The starting design is an 85-residue helical minibinder that lays three of its four helices against Rpo8, a subunit of the DNA-directed RNA polymerase of Acidilobus. Every verdict on binding here comes from rating a predicted interface, so neither structures nor outcomes are measured.

Target sequence: MVSLSLEVKDVQPSKLEGVKIARAEGQSETVTFDVIESIYTVNSGDKIEIVIDESKPNDLDSFEFCGHGYLAADESKGFTLLSLWGILFKFAPPLGLKADTKYYLCMRRVKG

Starting binder: GEEEIEEMAEKIYDEMVKEGKEPTNPEERKEFVEAFKNLIKKGKENQGFDEEKRKEFIKLMIELGKKYQKSPVFRKEMKKVLIEF

The binder surrounds target Trp85 with Ile40, Lys44, Phe57, Val81, Leu82 and Phe85. On its third helix, Arg54 forms a salt bridge with target Asp34, while on its fourth, Ile83 settles among target Leu60, Cys66 and Tyr104.

The first mutant combines K55E and L82M. Binder Lys55 rests on target Leu16, while Leu82 touches target Phe65 and Trp85 and shares a backbone hydrogen bond with target His68. Set against the starting design, the mutant has superior predicted binding and becomes the running best. These contacts survive, and Met82 also reaches target Gly67. Flexible methionine may fit this surface better than branched leucine, though either mutation could be responsible.

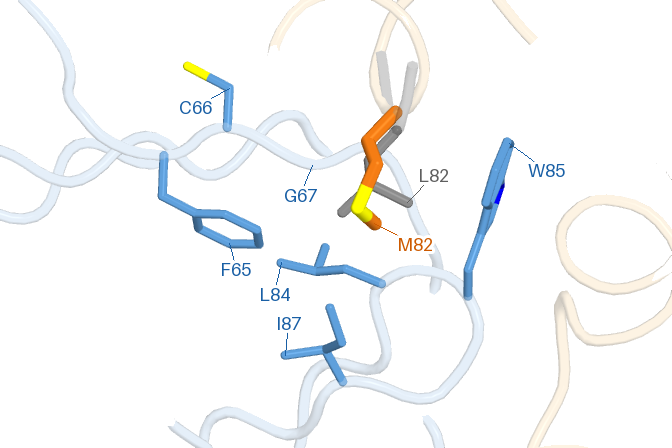
L82M, with the old side chain in gray, the new one in orange, and target residues including Phe65, Gly67 and Trp85 in blue. Here and below, any dashes link polar atoms that lie close in one sampled model; some don't hold up in repeat predictions, and the text doesn't count them.

Next come F49D, at a loop residue lying on target Ala72 and Leu88, and E55K, beside target Leu16. Introduced into the running best, they produce no net change in predicted binding and are set aside. Both new side chains keep those neighbors. Binder Gly48 gains a backbone hydrogen bond to target Ser83, which may offset the lost aromatic ring.

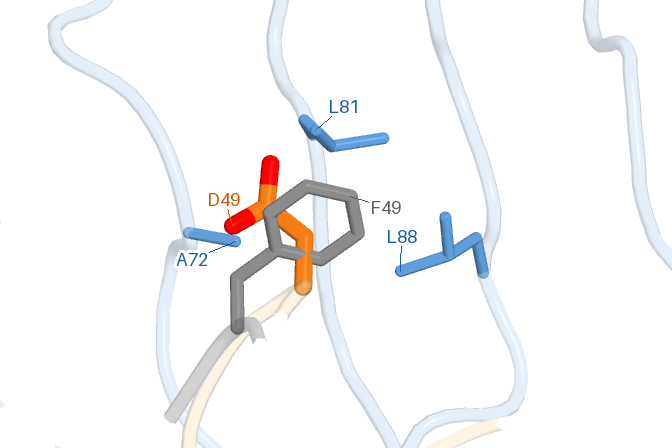
F49D beside target Ala72 and Leu88.

L39F alters a residue that grazes target Trp85, E55K one touching target Leu16, and M82F one lying across target Phe65, Gly67 and Trp85. Following these mutations, predicted binding is reduced. Both new rings meet Trp85, but binder Phe82 loses the bond to target His68, and Lys55 has no lasting partner. A rigid ring at 82 may push the backbones apart.

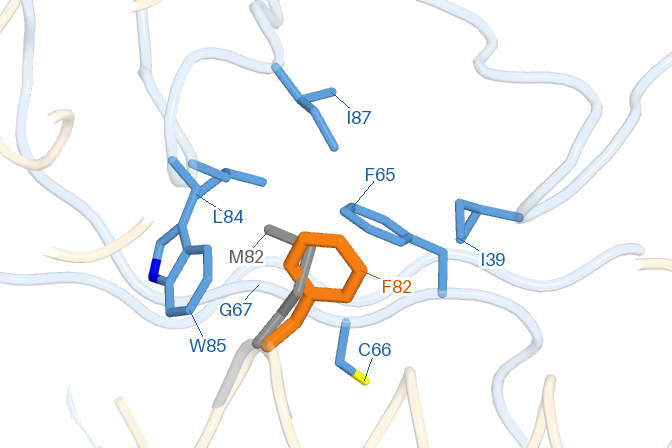
M82F among target Ile39, Phe65, Trp85 and Ile87.

M61W and M82T replace two methionines, the first on target Ile36 and Ile39, the second on target Phe65, Gly67 and Trp85. This mutant is predicted to be a weaker binder than the running best. Trp61 adds target Ile87, while Thr82 hydrogen-bonds to the target's His68 backbone but gives up Phe65 and Gly67. Threonine may be too short to cover that surface.

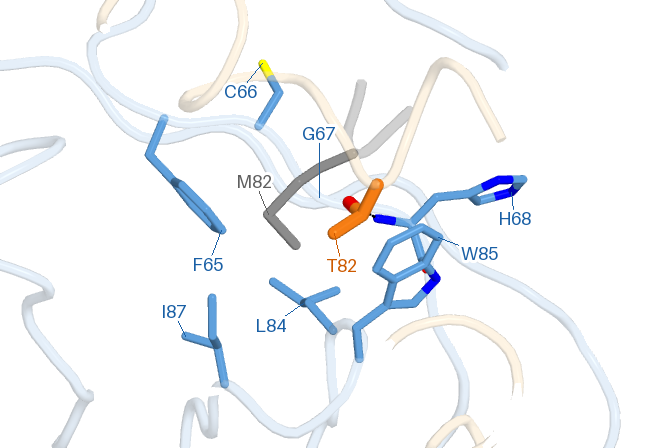
M82T near target Phe65, His68 and Trp85.

R54Y replaces the arginine that pairs with target Asp34, and I83K the isoleucine seated by target Lys56, Leu60 and Tyr104. In the prediction, this mutant performs far worse than the running best. It finds no reliable placement on the target, so there are no contacts to read. Losing a salt bridge and putting a charge on a largely hydrophobic patch are both plausible causes.

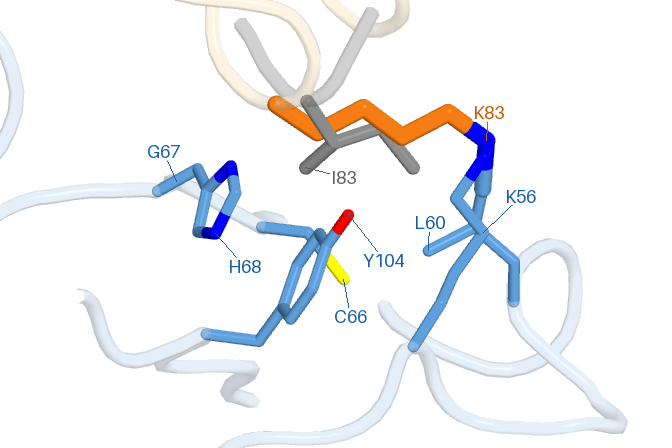
I83K with target Lys56, Leu60 and Tyr104.

Another mutant carries N46Y, F49D and I83L. Binder Asn46 hydrogen-bonds to the backbone of target Trp85, Phe49 covers target Ala72 and Leu88, and Ile83 sits by target Leu60. Set against the running best, its computed binding is far inferior. No trustworthy arrangement of the complex emerges. Since F49D was tolerated earlier, suspicion falls on the other two mutations or on the combination.

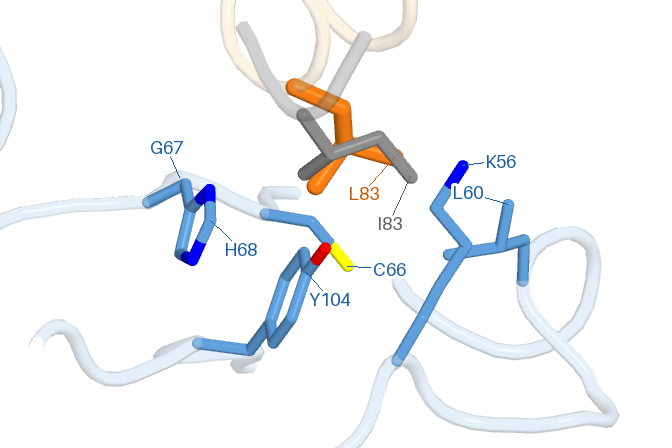
I83L with target Leu60, Cys66 and Tyr104.

M61Q changes a contact with target Ile36 and Ile39, while V81Y and M82V change two neighbors of target Trp85. Introduced into the running best, they produce a large loss in predicted binding. The binder's position becomes uncertain. A polar group facing isoleucines could be costly, as could reshaping the surface around Trp85.

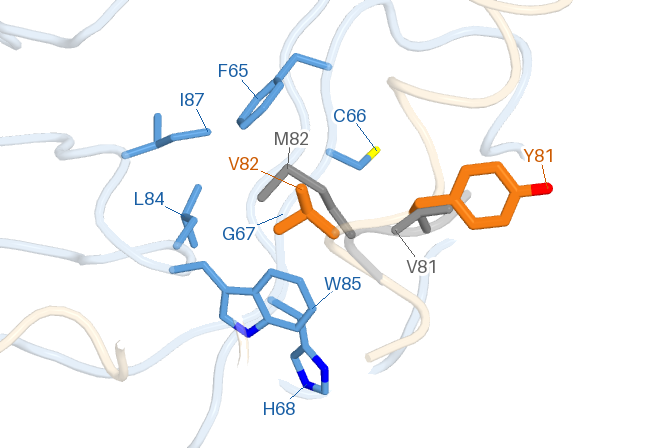
M82V and V81Y near target Phe65, Trp85 and Ile87.

M61L and I62V alter adjacent third-helix residues, Met61 on target Ile36 and Ile39, and Ile62 on target Gly18. Following these mutations, predicted binding is enhanced, and both are carried forward. Each position keeps its partners, while binder Lys66 gains a salt bridge to target Glu17 and Phe74 meets target Ile39. The more compact side chains may let the helix settle closer.

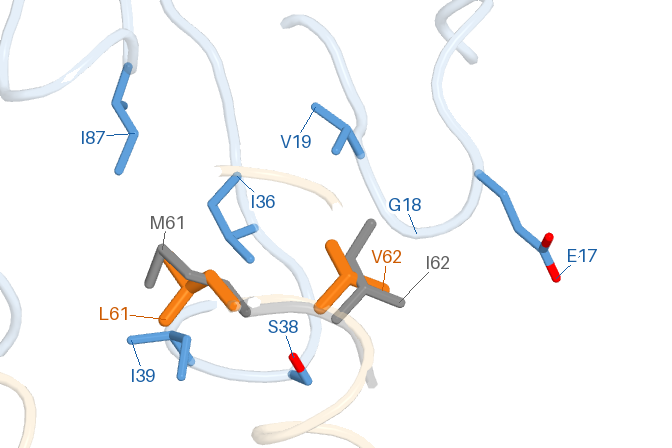
I62V and M61L facing target Gly18, Ile36 and Ile39.

E55K and M82L restore two starting residues. Binder Glu55 by now pairs with target Lys15 as well as touching Leu16, and Met82 leans on target Trp85. The mutant is expected to be a weaker binder than the running best. Lys55 makes no stable contact, and Leu82 keeps only its backbone bond to target His68. Both lost interactions may contribute.

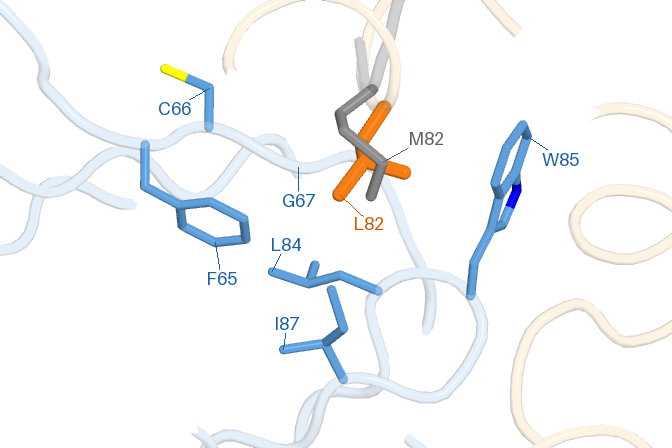
M82L beside target Phe65, Gly67 and Trp85.

R54K comes with M82S. Binder Arg54 engages target Asp34, Gly86 and Leu88, and Met82 touches target Trp85. This mutant is predicted to perform worse than the running best. Lys54 keeps the salt bridge but loses Leu88 and the hydrogen bond to Gly86, suggesting that arginine supplies more than charge. Ser82 bonds to the target's Cys66 backbone, but offers little hydrophobic surface.

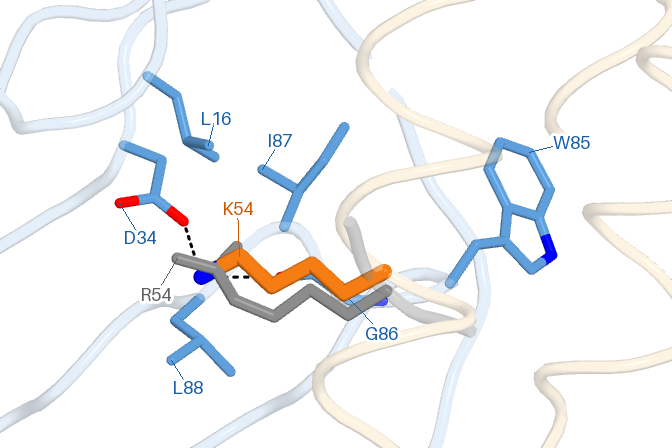
R54K with target Asp34, Gly86 and Leu88.

I5V, E15K and E28L alter residues in the binder's first two helices, none in regular contact with the target. Compared with the running best, modelled binding is superior, so all three stay. The new residues also lie outside the interface. Binder Met82 gains target Phe65 and Ile87 while losing its bond to target His68. The contacts offer no clear explanation, and the effect may be indirect.

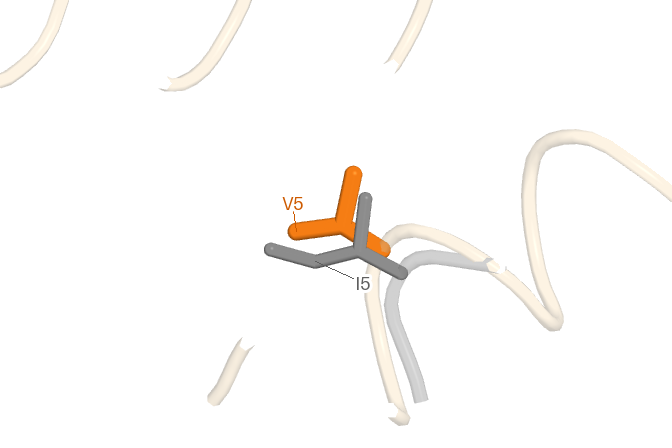
I5V, with no target residue near enough to draw.

F49D, L61M and V62I change the binder's contacts with target Ala72 and Leu88, Ile36 and Ile39, and Gly18, respectively. Introduced into the running best, they produce a large loss in computed binding. Those contacts persist, but binder Lys66 parts from target Glu17, and Phe74 from target Ile39. Both links arrived with Leu61 and Val62, which supports the idea that this pair seats the helix better.

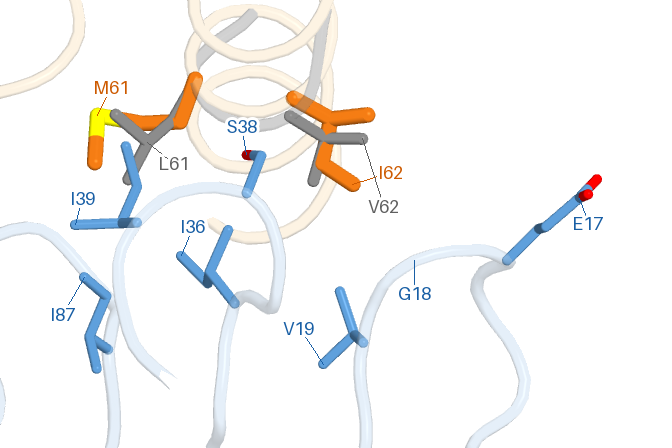
L61M and V62I near target Glu17, Gly18, Ile36 and Ile39.

K80E reverses a charge that only brushes target Leu60, and I83A trims the side chain lodged among target Lys56, Leu60, Cys66, Gly67 and Tyr104. With these mutations, predicted binding is reduced. Ala83 reaches only Leu60, and Glu80 lies near target Asp61. An underfilled site and repulsion between like charges are both likely costs.

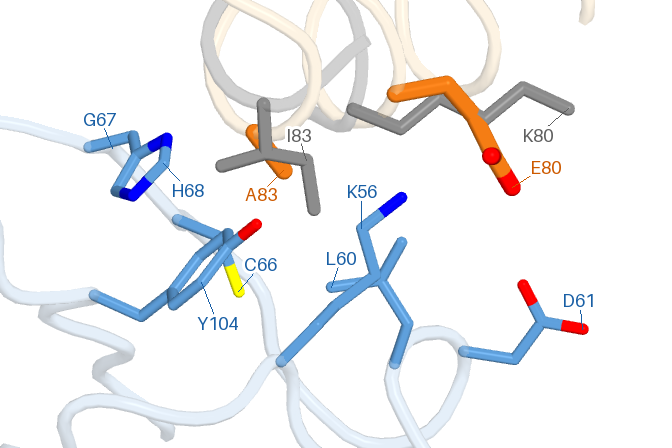
I83A and K80E near target Leu60, Asp61 and Tyr104.

F57W, L61A and M82R come together. Binder Phe57 and Met82 both touch target Trp85 and Ile87, while Leu61 covers target Ile36 and Ile39. The mutant is modelled as a weaker binder than the running best. Trp57 keeps its partners, but Ala61 hardly reaches the target, and Arg82 leaves Trp85 and Ile87. Its new hydrogen bond to the target's Cys66 backbone probably cannot repay the lost hydrophobic contact.

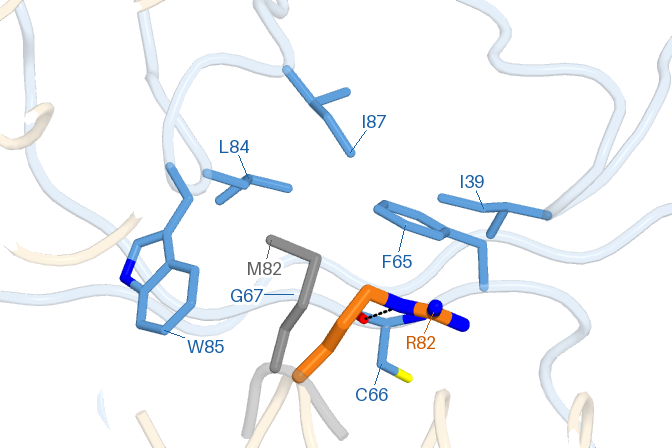
M82R among target Phe65, Cys66 and Trp85.

G43F, V62N and Q69Y replace a glycine skimming target Trp85, a valine on target Gly18 and a glutamine on target Ser38. In the prediction, this mutant performs on par with the running best, which stays in place. Phe43 meets Trp85, Asn62 hydrogen-bonds to Ser38, and Tyr69 bonds to the target's Ile39 backbone. Binder Ile40 and Lys44 lose Trp85, however, so gains and losses may cancel.

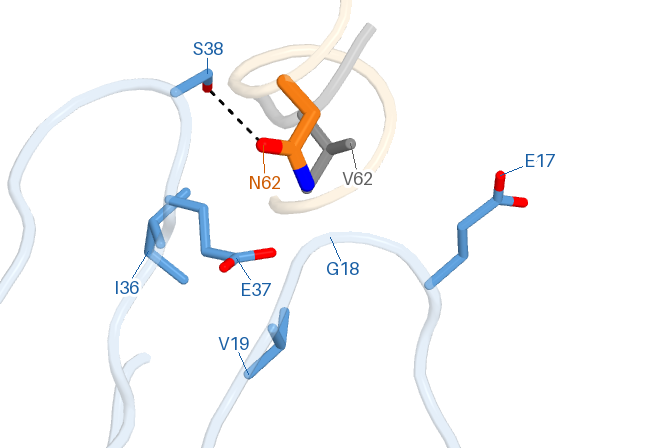
V62N beside target Gly18 and Ser38.

V5I lies away from the interface, L61R changes the residue on target Ile36 and Ile39, and M82L the one spanning target Phe65, Gly67, Leu84, Trp85 and Ile87. Set against the running best, predicted binding is inferior. Of that patch, Leu82 keeps only Trp85, though it regains the backbone bond to target His68. Arg61 still touches both isoleucines, which probably suit its charge poorly.

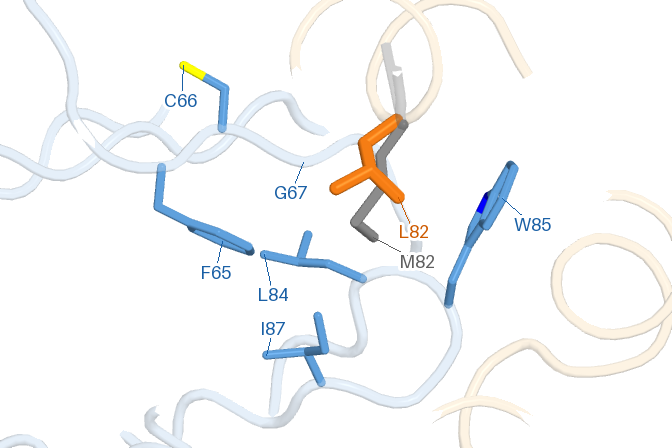
M82L with target Phe65, Leu84, Trp85 and Ile87.

F57V, I83L and F85Y involve two binder phenylalanines on target Trp85, the first also on Ile87, and the isoleucine in the target's Leu60 patch. Introduced into the running best, they produce a loss in predicted binding. Tyr85 holds its contact, but Val57 loses Ile87, and Leu83 trades target Lys56 and Gly67 for Pro57. Size and branching seem to matter even among hydrophobic residues.

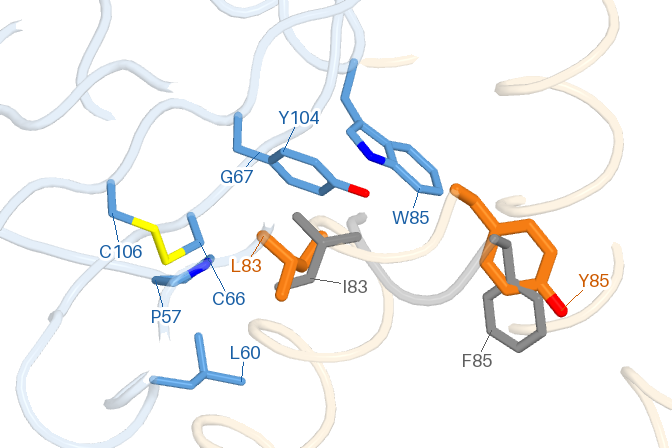
I83L and F85Y near target Pro57, Leu60, Trp85 and Tyr104.

I40V shortens a residue on target Trp85, D50S changes a loop residue with no regular target partner, and K66E reverses the charge paired with target Glu17. Following these mutations, computed binding is enhanced, and all three are kept. Val40 and Glu66 only graze the target, and Ser50 stays clear. Binder Phe49 spreads onto target Ser83 and Gly86, so a better-seated loop may outweigh the lost salt bridge.

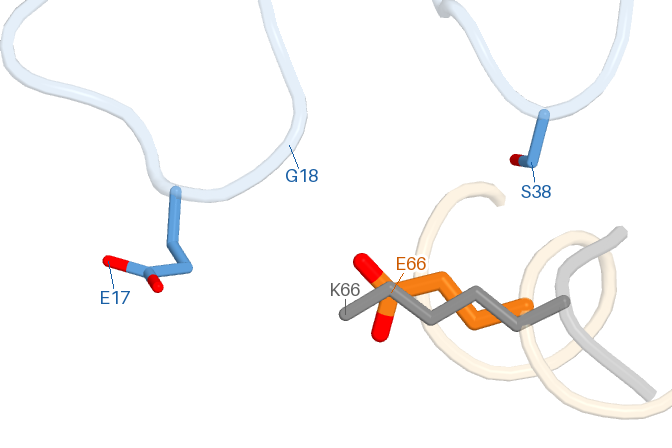
K66E near target Glu17, Gly18 and Ser38.

N46Y, F49D and M82L replace the asparagine bonded to target Trp85, that same loop phenylalanine, and the methionine on target Phe65, Trp85 and Ile87. This mutant is predicted to be a far weaker binder than the running best. Tyr46 touches Trp85 without the hydrogen bond, Asp49 makes no lasting contact, and Leu82 loses Ile87 while bonding to the target's His68 backbone. The losses probably add up.

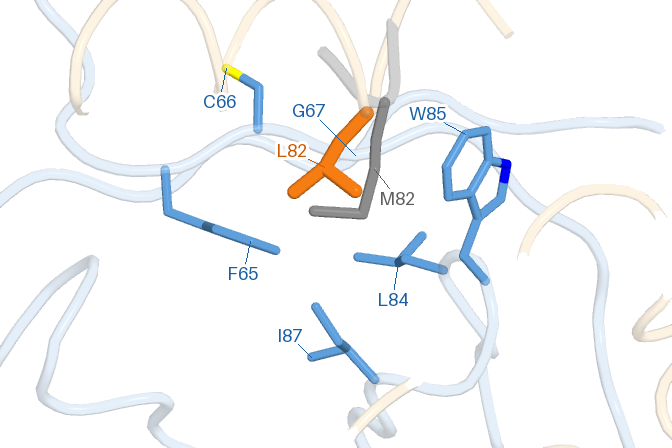
M82L against target Phe65, Trp85 and Ile87.

The best design overall carries I5V, E15K, E28L, I40V, D50S, K55E, M61L, I62V, K66E and L82M. Its predicted binding is far better than the starting design's, and its interface is modelled with confidence.

Final binder: GEEEVEEMAEKIYDKMVKEGKEPTNPELRKEFVEAFKNLVKKGKENQGFSEEKREEFIKLLVELGEKYQKSPVFRKEMKKVMIEF

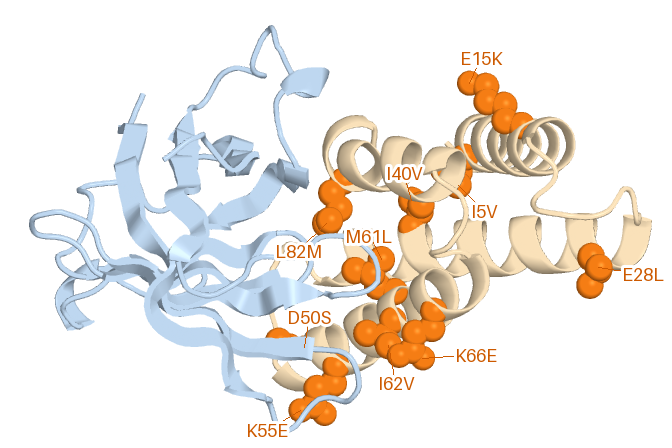
The whole final complex, with the target in pale blue, the binder in pale orange and side chains that differ from the start as orange spheres.

Against this target, the predictions favor a closely fitted hydrophobic surface around target Trp85 and its neighboring patches. On the binder, that means flexible methionine at 82, isoleucine at 83 and phenylalanine at 57, with compact Leu61 and Val62 facing target Ile36, Ile39 and Gly18. Phenylalanine also seems to suit 49, although one mutant loses it at no net cost. The favored polar anchors are Arg54 for target Asp34 and Gly86, Glu55 for target Lys15, and Asn46 for the backbone of target Trp85.

The predictions disfavor mutants with short, branched, aromatic or charged residues at 82, with tiny, bulky or polar ones at 61, with an acid near target Asp61, or even with the conservative R54K and I83L. Because the mutations always come in groups, these preferences are inferences, best supported where the pattern repeats, as it does at 82 and 83.